# A minibinder against a rhodanese domain-containing protein

The starting design is an 82-residue minibinder that rests its third and fourth helices against a rhodanese domain-containing protein from Pseudomonadota. Every structure and effect described here is a computed prediction, not a measurement.

Target sequence: MGFKALLGRANTEIETISVDDAKDHLASKDVLFIDVRETQEVQNTGGLPGHVHVPRGFLEFIADPESPMHKPELSSGKRLVLYCASGGRSALAAKTLQDMGITDVCHIAGGYTAWVESGGPTE

Starting design: QLPGGITREELLEIARILAAELPEQAEEFSDEEARRVIDEKGVRGFLERYAYAYGLYKESMSPEARRRLYALFMDLFRKFAQ

Folding the sequences together gives this model.
Amino acid sequence: MGFKALLGRANTEIETISVDDAKDHLASKDVLFIDVRETQEVQNTGGLPGHVHVPRGFLEFIADPESPMHKPELSSGKRLVLYCASGGRSALAAKTLQDMGITDVCHIAGGYTAWVESGGPTE
Amino acid sequence: QLPGGITREELLEIARILAAELPEQAEEFSDEEARRVIDEKGVRGFLERYAYAYGLYKESMSPEARRRLYALFMDLFRKFAQ
Repeated sequence: MGFKALLGRANTEIETISVDDAKDHLASKDVLFIDVRETQEVQNTGGLPGHVHVPRGFLEFIADPESPMHKPELSSGKRLVLYCASGGRSALAAKTLQDMGITDVCHIAGGYTAWVESGGPTE
Repeated sequence: QLPGGITREELLEIARILAAELPEQAEEFSDEEARRVIDEKGVRGFLERYAYAYGLYKESMSPEARRRLYALFMDLFRKFAQ
């Protein structure tokens, strides 16, 4: 199964929110923004305010309680709002977390690119 | 030479398993491409790219290859997290 088919399946099962909806979460203490871009991308551009950086490739290993890289923030009970550059990787990441039993997740349509184009703050 | 006691051969083994199990993507995981990624992006960049490929395509692999790759990644993440 190729990337497009995987993305199509994920989009039928995950919650996608707009940039405007994501901006409403900026002041919330019940939300955690998760940047799933590669390290170099985040270093080059920064990210959303207060983001936790979890490169997409590390996600399964960071979310797995049996992994030496496990981070309990991903199972803290906060809503996880994932984003990447344009929405593809974050859609697949959200599906992956749901399959692992972390269900209060969504991702931002259009990703970091749309956030910046809309004038969203960055850090 | 590589941080955390990680060897180039450990990384190349991952690429070779991916190439063998994913013939439609084998060019992406060639020895030449893997060496280029290690040289240009280091161990972290390699893991970011190759663990992503594993997660994306793992259902297209044999169960044995899937288990071996997971174990290899867990070993590398232990060394990398040091």

On binder helix 3, Arg44 and Glu48 hydrogen-bond to target Thr39 and join Leu47 around target Phe58. Farther along, Ala51, Tyr52, Tyr54 and Leu56 meet target Gly57, Arg56, Phe61 and Leu6, respectively. Helix 4 surrounds target Phe61 with Tyr70, Phe73, Met74 and Phe77, and reaches the target loop carrying Pro68 and Met69.

Each variant mutates the best design so far and is compared with it.

## F29A + R44Y

F29A + R44Y ranks about level with the starting design. Binder position 29 lies in a loop and makes no lasting target contact as either residue. Tyr44 keeps arginine's hydrogen bond to target Thr39 and contact with target Phe58, and also leans against Thr39. Neither mutation is kept.

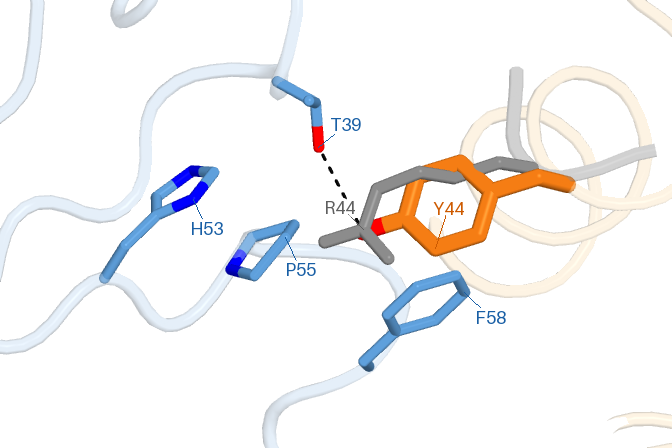
R44Y, with the old side chain in gray, the new one in orange, and target Thr39, His53, Pro55 and Phe58 in blue. In every panel, a dashed line is a polar contact in that particular model; a bond that most other predictions lack is treated as absent in the text.

## E48A

E48A is predicted to be very harmful and is discarded. Binder Glu48 hydrogen-bonds to target Thr39, including its backbone, and lies against target Glu38, Pro55 and Phe58. With alanine, the binder cannot be placed reliably. Glutamate's bonds and packing probably outweigh the cost of sitting near the like-charged Glu38.

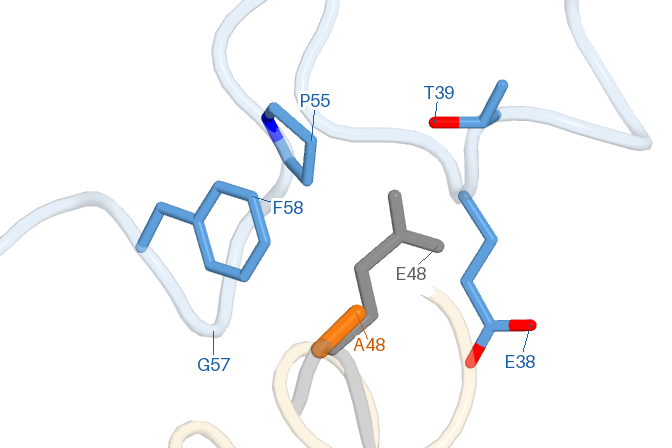
E48A, overlaid on the earlier design's pose, near target Glu38, Thr39, Pro55 and Phe58.

## L47F + E59D

With L47F + E59D, the design is expected to be a weaker binder, so the pair is dropped. Binder Leu47 originally touches target Phe58, while Glu59 only grazes target Arg9. The variant's position on the target is uncertain. A rigid ring may crowd Phe58, or the shorter acid may fall short of Arg9, but the effects cannot be separated.

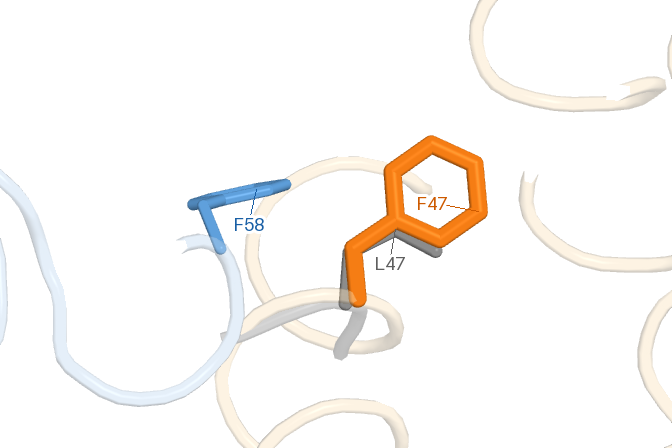
L47F beside target Phe58.

## E48L

E48L ranks far worse and leaves no dependable bound arrangement. Leucine offers more hydrophobic surface than alanine, yet its side chain likewise cannot hydrogen-bond to target Thr39. Together, the two replacements suggest that this site needs polar bonding and that bulk is no substitute. The binder keeps Glu48.

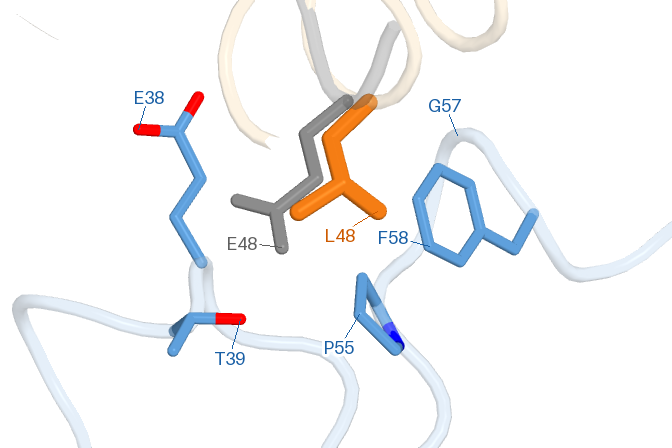
E48L, superimposed on the earlier pose, among target Glu38, Thr39, Pro55 and Phe58.

## Y52V

Y52V is predicted to be harmless, though no improvement. Valine rests against target Arg56 as tyrosine does, so this contact apparently does not require an aromatic ring. Binder Tyr52 stays.

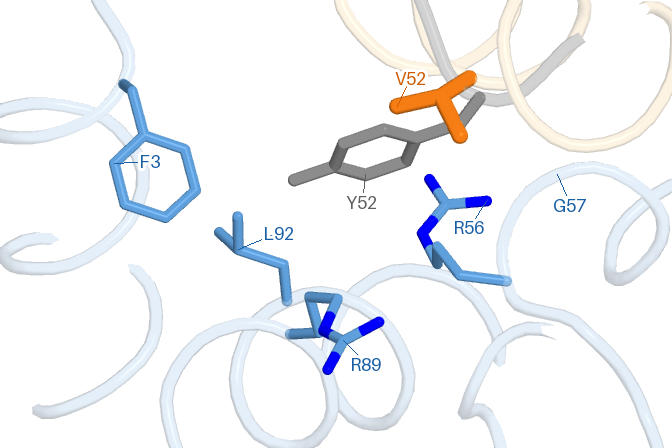
Y52V with target Phe3, Arg56, Gly57, Arg89 and Leu92.

## R44Y

On its own, R44Y leaves the ranking essentially unchanged and is not adopted. Tyrosine again preserves the hydrogen bond to target Thr39 and the contact with target Phe58. Both side chains pair a polar tip with a surface for packing, which may make them interchangeable here. The added packing against Thr39 brings no evident benefit.

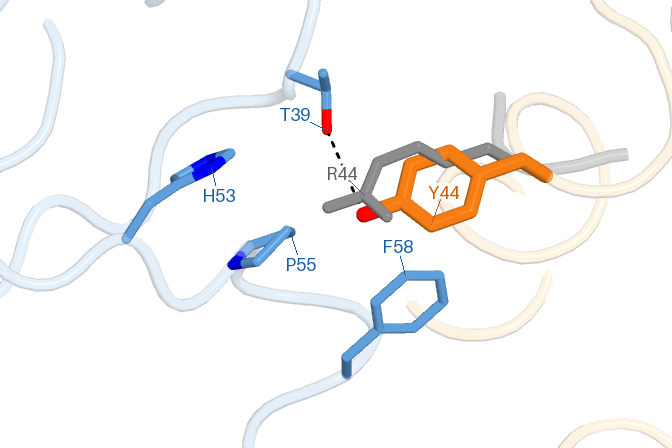
R44Y next to target Thr39, His53, Pro55 and Phe58.

## Y52E + Y54F

Y52E + Y54F is predicted neither to stabilize nor to destabilize the complex appreciably. Binder Glu52 still touches target Arg56, although its negative charge comes near target Glu38. Phe54 lacks the steady contact that Tyr54 makes with target Phe61. Both changes seem tolerable in this combination, but neither is carried forward.

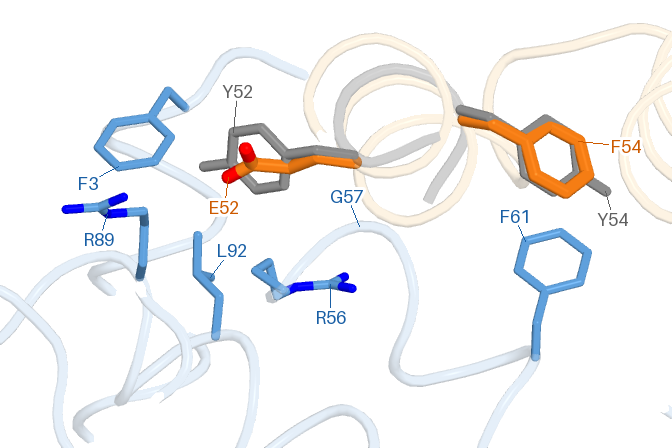
Y52E and Y54F near target Arg56, Gly57, Phe61 and Arg89.

## Y57T + Y70R

A much weaker binder is expected from Y57T + Y70R, and it is set aside. Binder Tyr57 only brushes target Met1, whereas Tyr70 lies against target Phe61 and hydrogen-bonds to target Asp64. Arginine could in principle pair with that aspartate, but no convincing complex emerges. Losing the ring beside Phe61 is a plausible cause, though Y57T may contribute.

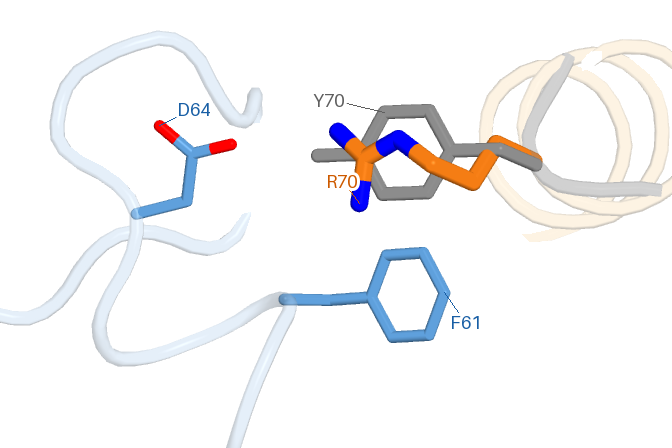
Y70R, placed on the earlier pose, with target Phe61 and Asp64.

## R44A + A51K

R44A + A51K is predicted to destabilize the complex severely and is rejected. The binder's placement becomes uncertain. Alanine at position 44 cannot supply the side-chain hydrogen bond to target Thr39, and lysine puts a long, charged chain where the small Ala51 meets target Gly57. Since glycine lets a partner approach the backbone closely, crowding is plausible, but either mutation could be responsible.

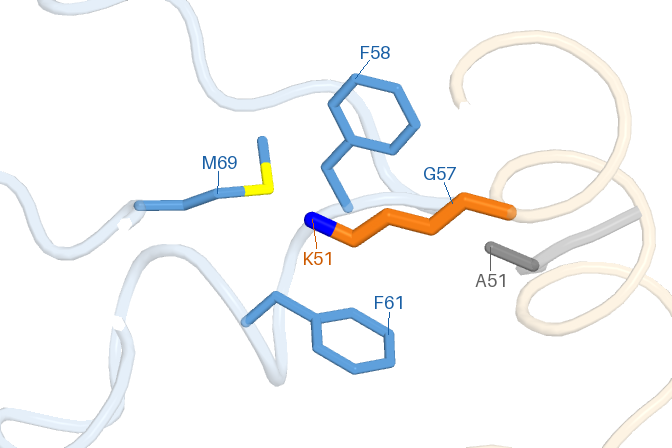
A51K facing target Gly57, Phe58, Phe61 and Met69.

## G55S

G55S ranks better and becomes the best design so far. Binder Gly55 hardly reaches target Glu60, whereas serine hydrogen-bonds to both Arg56 and Glu60 of the target. A hydroxyl can donate and accept hydrogen bonds, which suits a site between opposite charges. These bonds probably explain the gain, which comes even though binder Tyr54 loses contact with target Phe61.

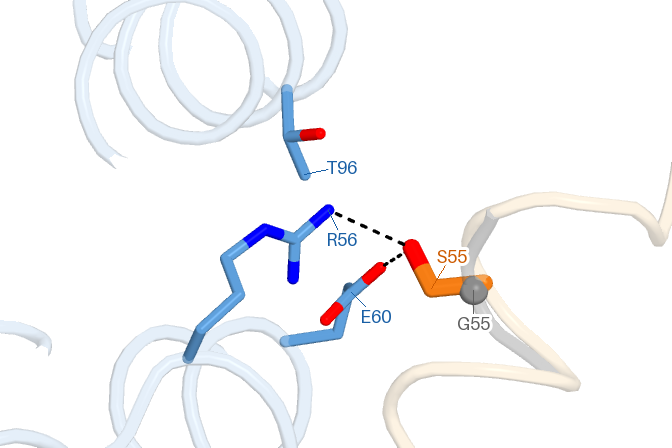
G55S with target Arg56, Glu60 and Thr96.

## L47I

Added to the Ser55 design, L47I is predicted to be harmful. Isoleucine still touches target Phe58, but binder Arg44 loses its hydrogen bond to target Thr39. Branching closer to the backbone may shift how this part of helix 3 sits, so even an isomer is not necessarily a safe swap. Leu47 is retained.

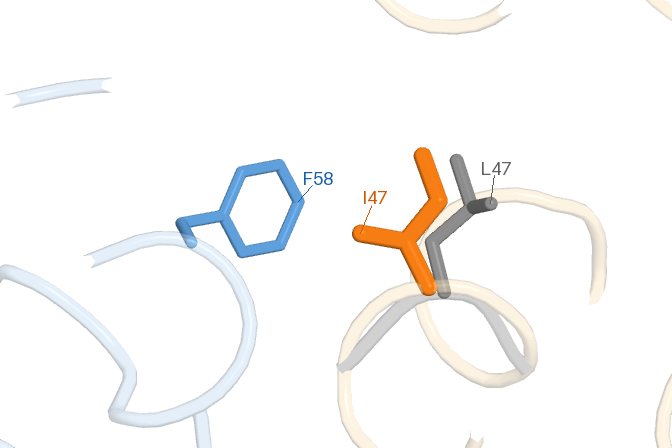
L47I against target Phe58.

## L56W + F77L

L56W + F77L ranks about the same as the best design so far and is not kept. Binder Trp56 extends leucine's contact with target Leu6 to target Phe3 and Leu92. Binder Leu77 still meets target Phe61 and Met69 but no longer reaches Phe58.

Elsewhere, binder Ala51, Tyr52 and Met74 gain contacts with target Phe61, Gly57 and Glu66, respectively. Binder Glu48 moves away from target Glu38 and loses its bond to the Thr39 backbone. The gains and losses may cancel.

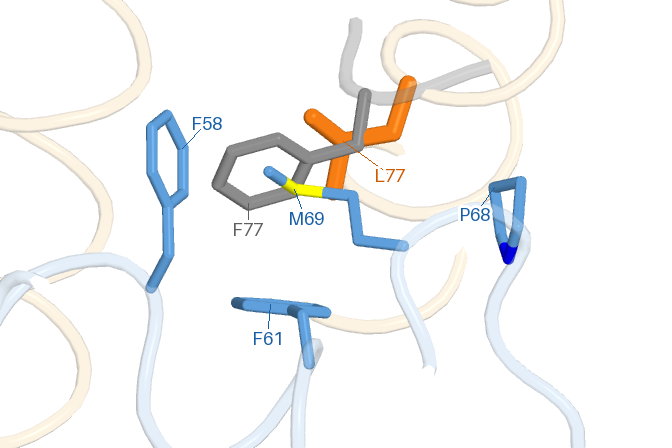
F77L among target Phe58, Phe61, Pro68 and Met69.

## S55K + F77R

S55K + F77R is expected to bind far more weakly and is discarded. No trustworthy bound position remains. Lysine replaces the compact serine that links target Arg56 and Glu60, and might be repelled by Arg56. Arginine brings a charge into the hydrophobic patch of target Phe58, Phe61 and Met69, which binder Phe77 covers. Either change could be costly.

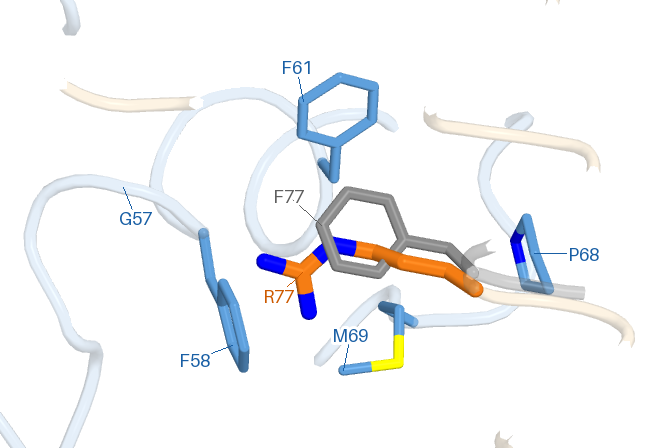
F77R, overlaid on the earlier pose, with target Phe58, Phe61, Pro68 and Met69.

## R49K + Y52N

The ranking worsens with R49K + Y52N, so both are dropped. In the best design so far, binder Arg49 forms a salt bridge with target Glu38, but lysine holds no steady contact despite having the same charge. Binder Asn52 only skims target Arg56 and Gly57, giving up tyrosine's packing against Arg56. A new salt bridge from binder Lys58 to target Glu60 apparently fails to compensate.

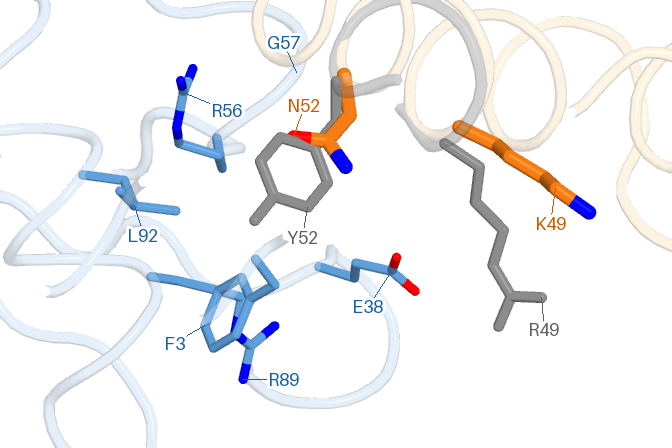
R49K and Y52N near target Glu38, Arg56, Gly57 and Arg89.

## R44E + F80W

R44E + F80W is predicted to stabilize the complex, and both mutations join Ser55 in the best design so far. Binder Glu44 keeps the hydrogen bond and packing with target Thr39 but leaves target Phe58. Binder Phe80 scarcely reaches Phe58, while the larger Trp80 lies against both it and target Met69. The salt bridge between binder Lys58 and target Glu60 also appears. Broader hydrophobic coverage is a reasonable explanation, although neither mutation is tested alone.

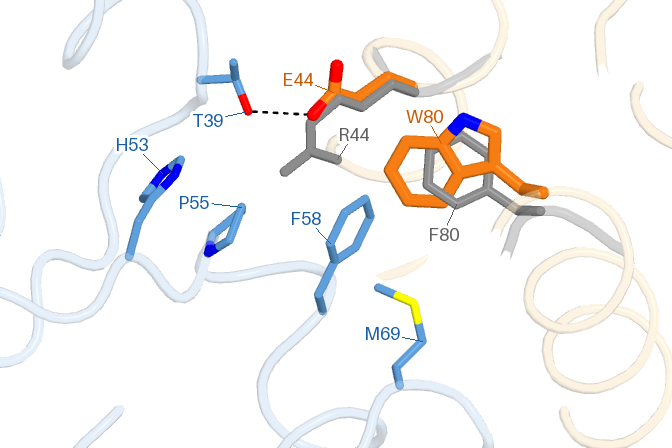
R44E and F80W with target Thr39, Pro55, Phe58 and Met69.

## A51G + A81L

A51G + A81L is expected to be a much stronger binder and becomes the best design so far. Binder Ala81 has no lasting target contact, but leucine reaches target Pro68 and Met69, extending the nonpolar face of helix 4. Gly51 retains only a faint contact with target Gly57. Glycine usually costs helix stability, yet removing a methyl group might let helix 3 settle more comfortably. The gain belongs to the pair.

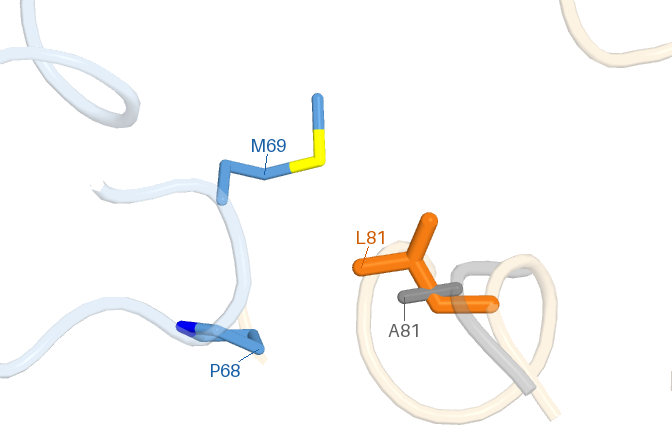
A81L beside target Pro68 and Met69.

## Y52E + Y57R

Y52E + Y57R ranks far worse and is not kept. Binder Tyr52 now lies against target Arg56 and Arg89, while Tyr57 only grazes target Met1. After the mutations, the binder has no reliable placement. Y52E is tolerated alongside Y54F, and both variants that replace Tyr57 fare badly, which casts suspicion on Y57R. However, Tyr57's slight contact does not explain such a loss, and Tyr52 may matter more in this background.

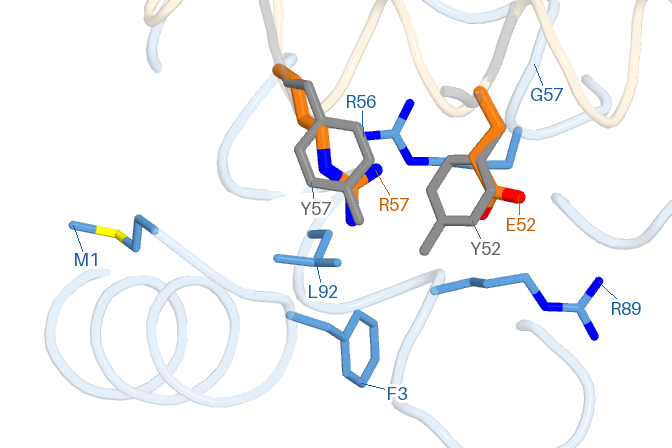
Y52E and Y57R, superimposed on the earlier pose, near target Met1, Phe3, Arg56 and Arg89.

## The final design

The best design overall carries R44E + A51G + G55S + F80W + A81L. It ranks far better than the start, and its interface is predicted with confidence.

Final sequence: QLPGGITREELLEIARILAAELPEQAEEFSDEEARRVIDEKGVEGFLERYGYAYSLYKESMSPEARRRLYALFMDLFRKWLQ

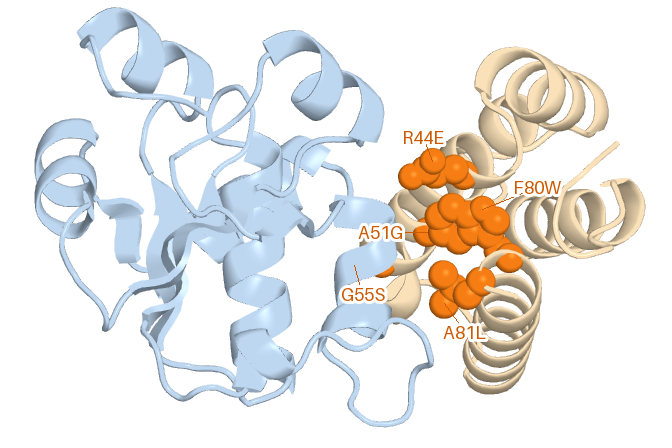
The whole final complex, with the target in pale blue, the binder in pale orange and the side chains that differ from the start as orange spheres.

## What this target wants from a binder

The predictions favor broad hydrophobic coverage of target Phe58, Phe61, Pro68 and Met69. The binder supplies it through Leu47 on helix 3 and large aromatic or aliphatic side chains on helix 4: Tyr70, Phe73, Met74, Phe77, Trp80 and Leu81.

Around that patch, they favor well-placed polar groups. Binder Glu48 and a hydrogen-bonding residue at position 44, whether arginine, tyrosine or glutamate, engage target Thr39. A small serine at 55 links target Arg56 and Glu60, and Tyr70 bonds to target Asp64. In the final model, binder Lys58 and Glu59 add salt bridges to target Glu60 and Arg9.

Binder position 51 seems best kept small opposite target Gly57. The predictions disfavor nonpolar replacements for Glu48 and isoleucine at 47. Paired mutations also warn, less conclusively, against phenylalanine at 47, replacing Tyr57, losing the Arg49 and Tyr52 contacts together, and placing long, positively charged side chains at 51, 55, 70 or 77.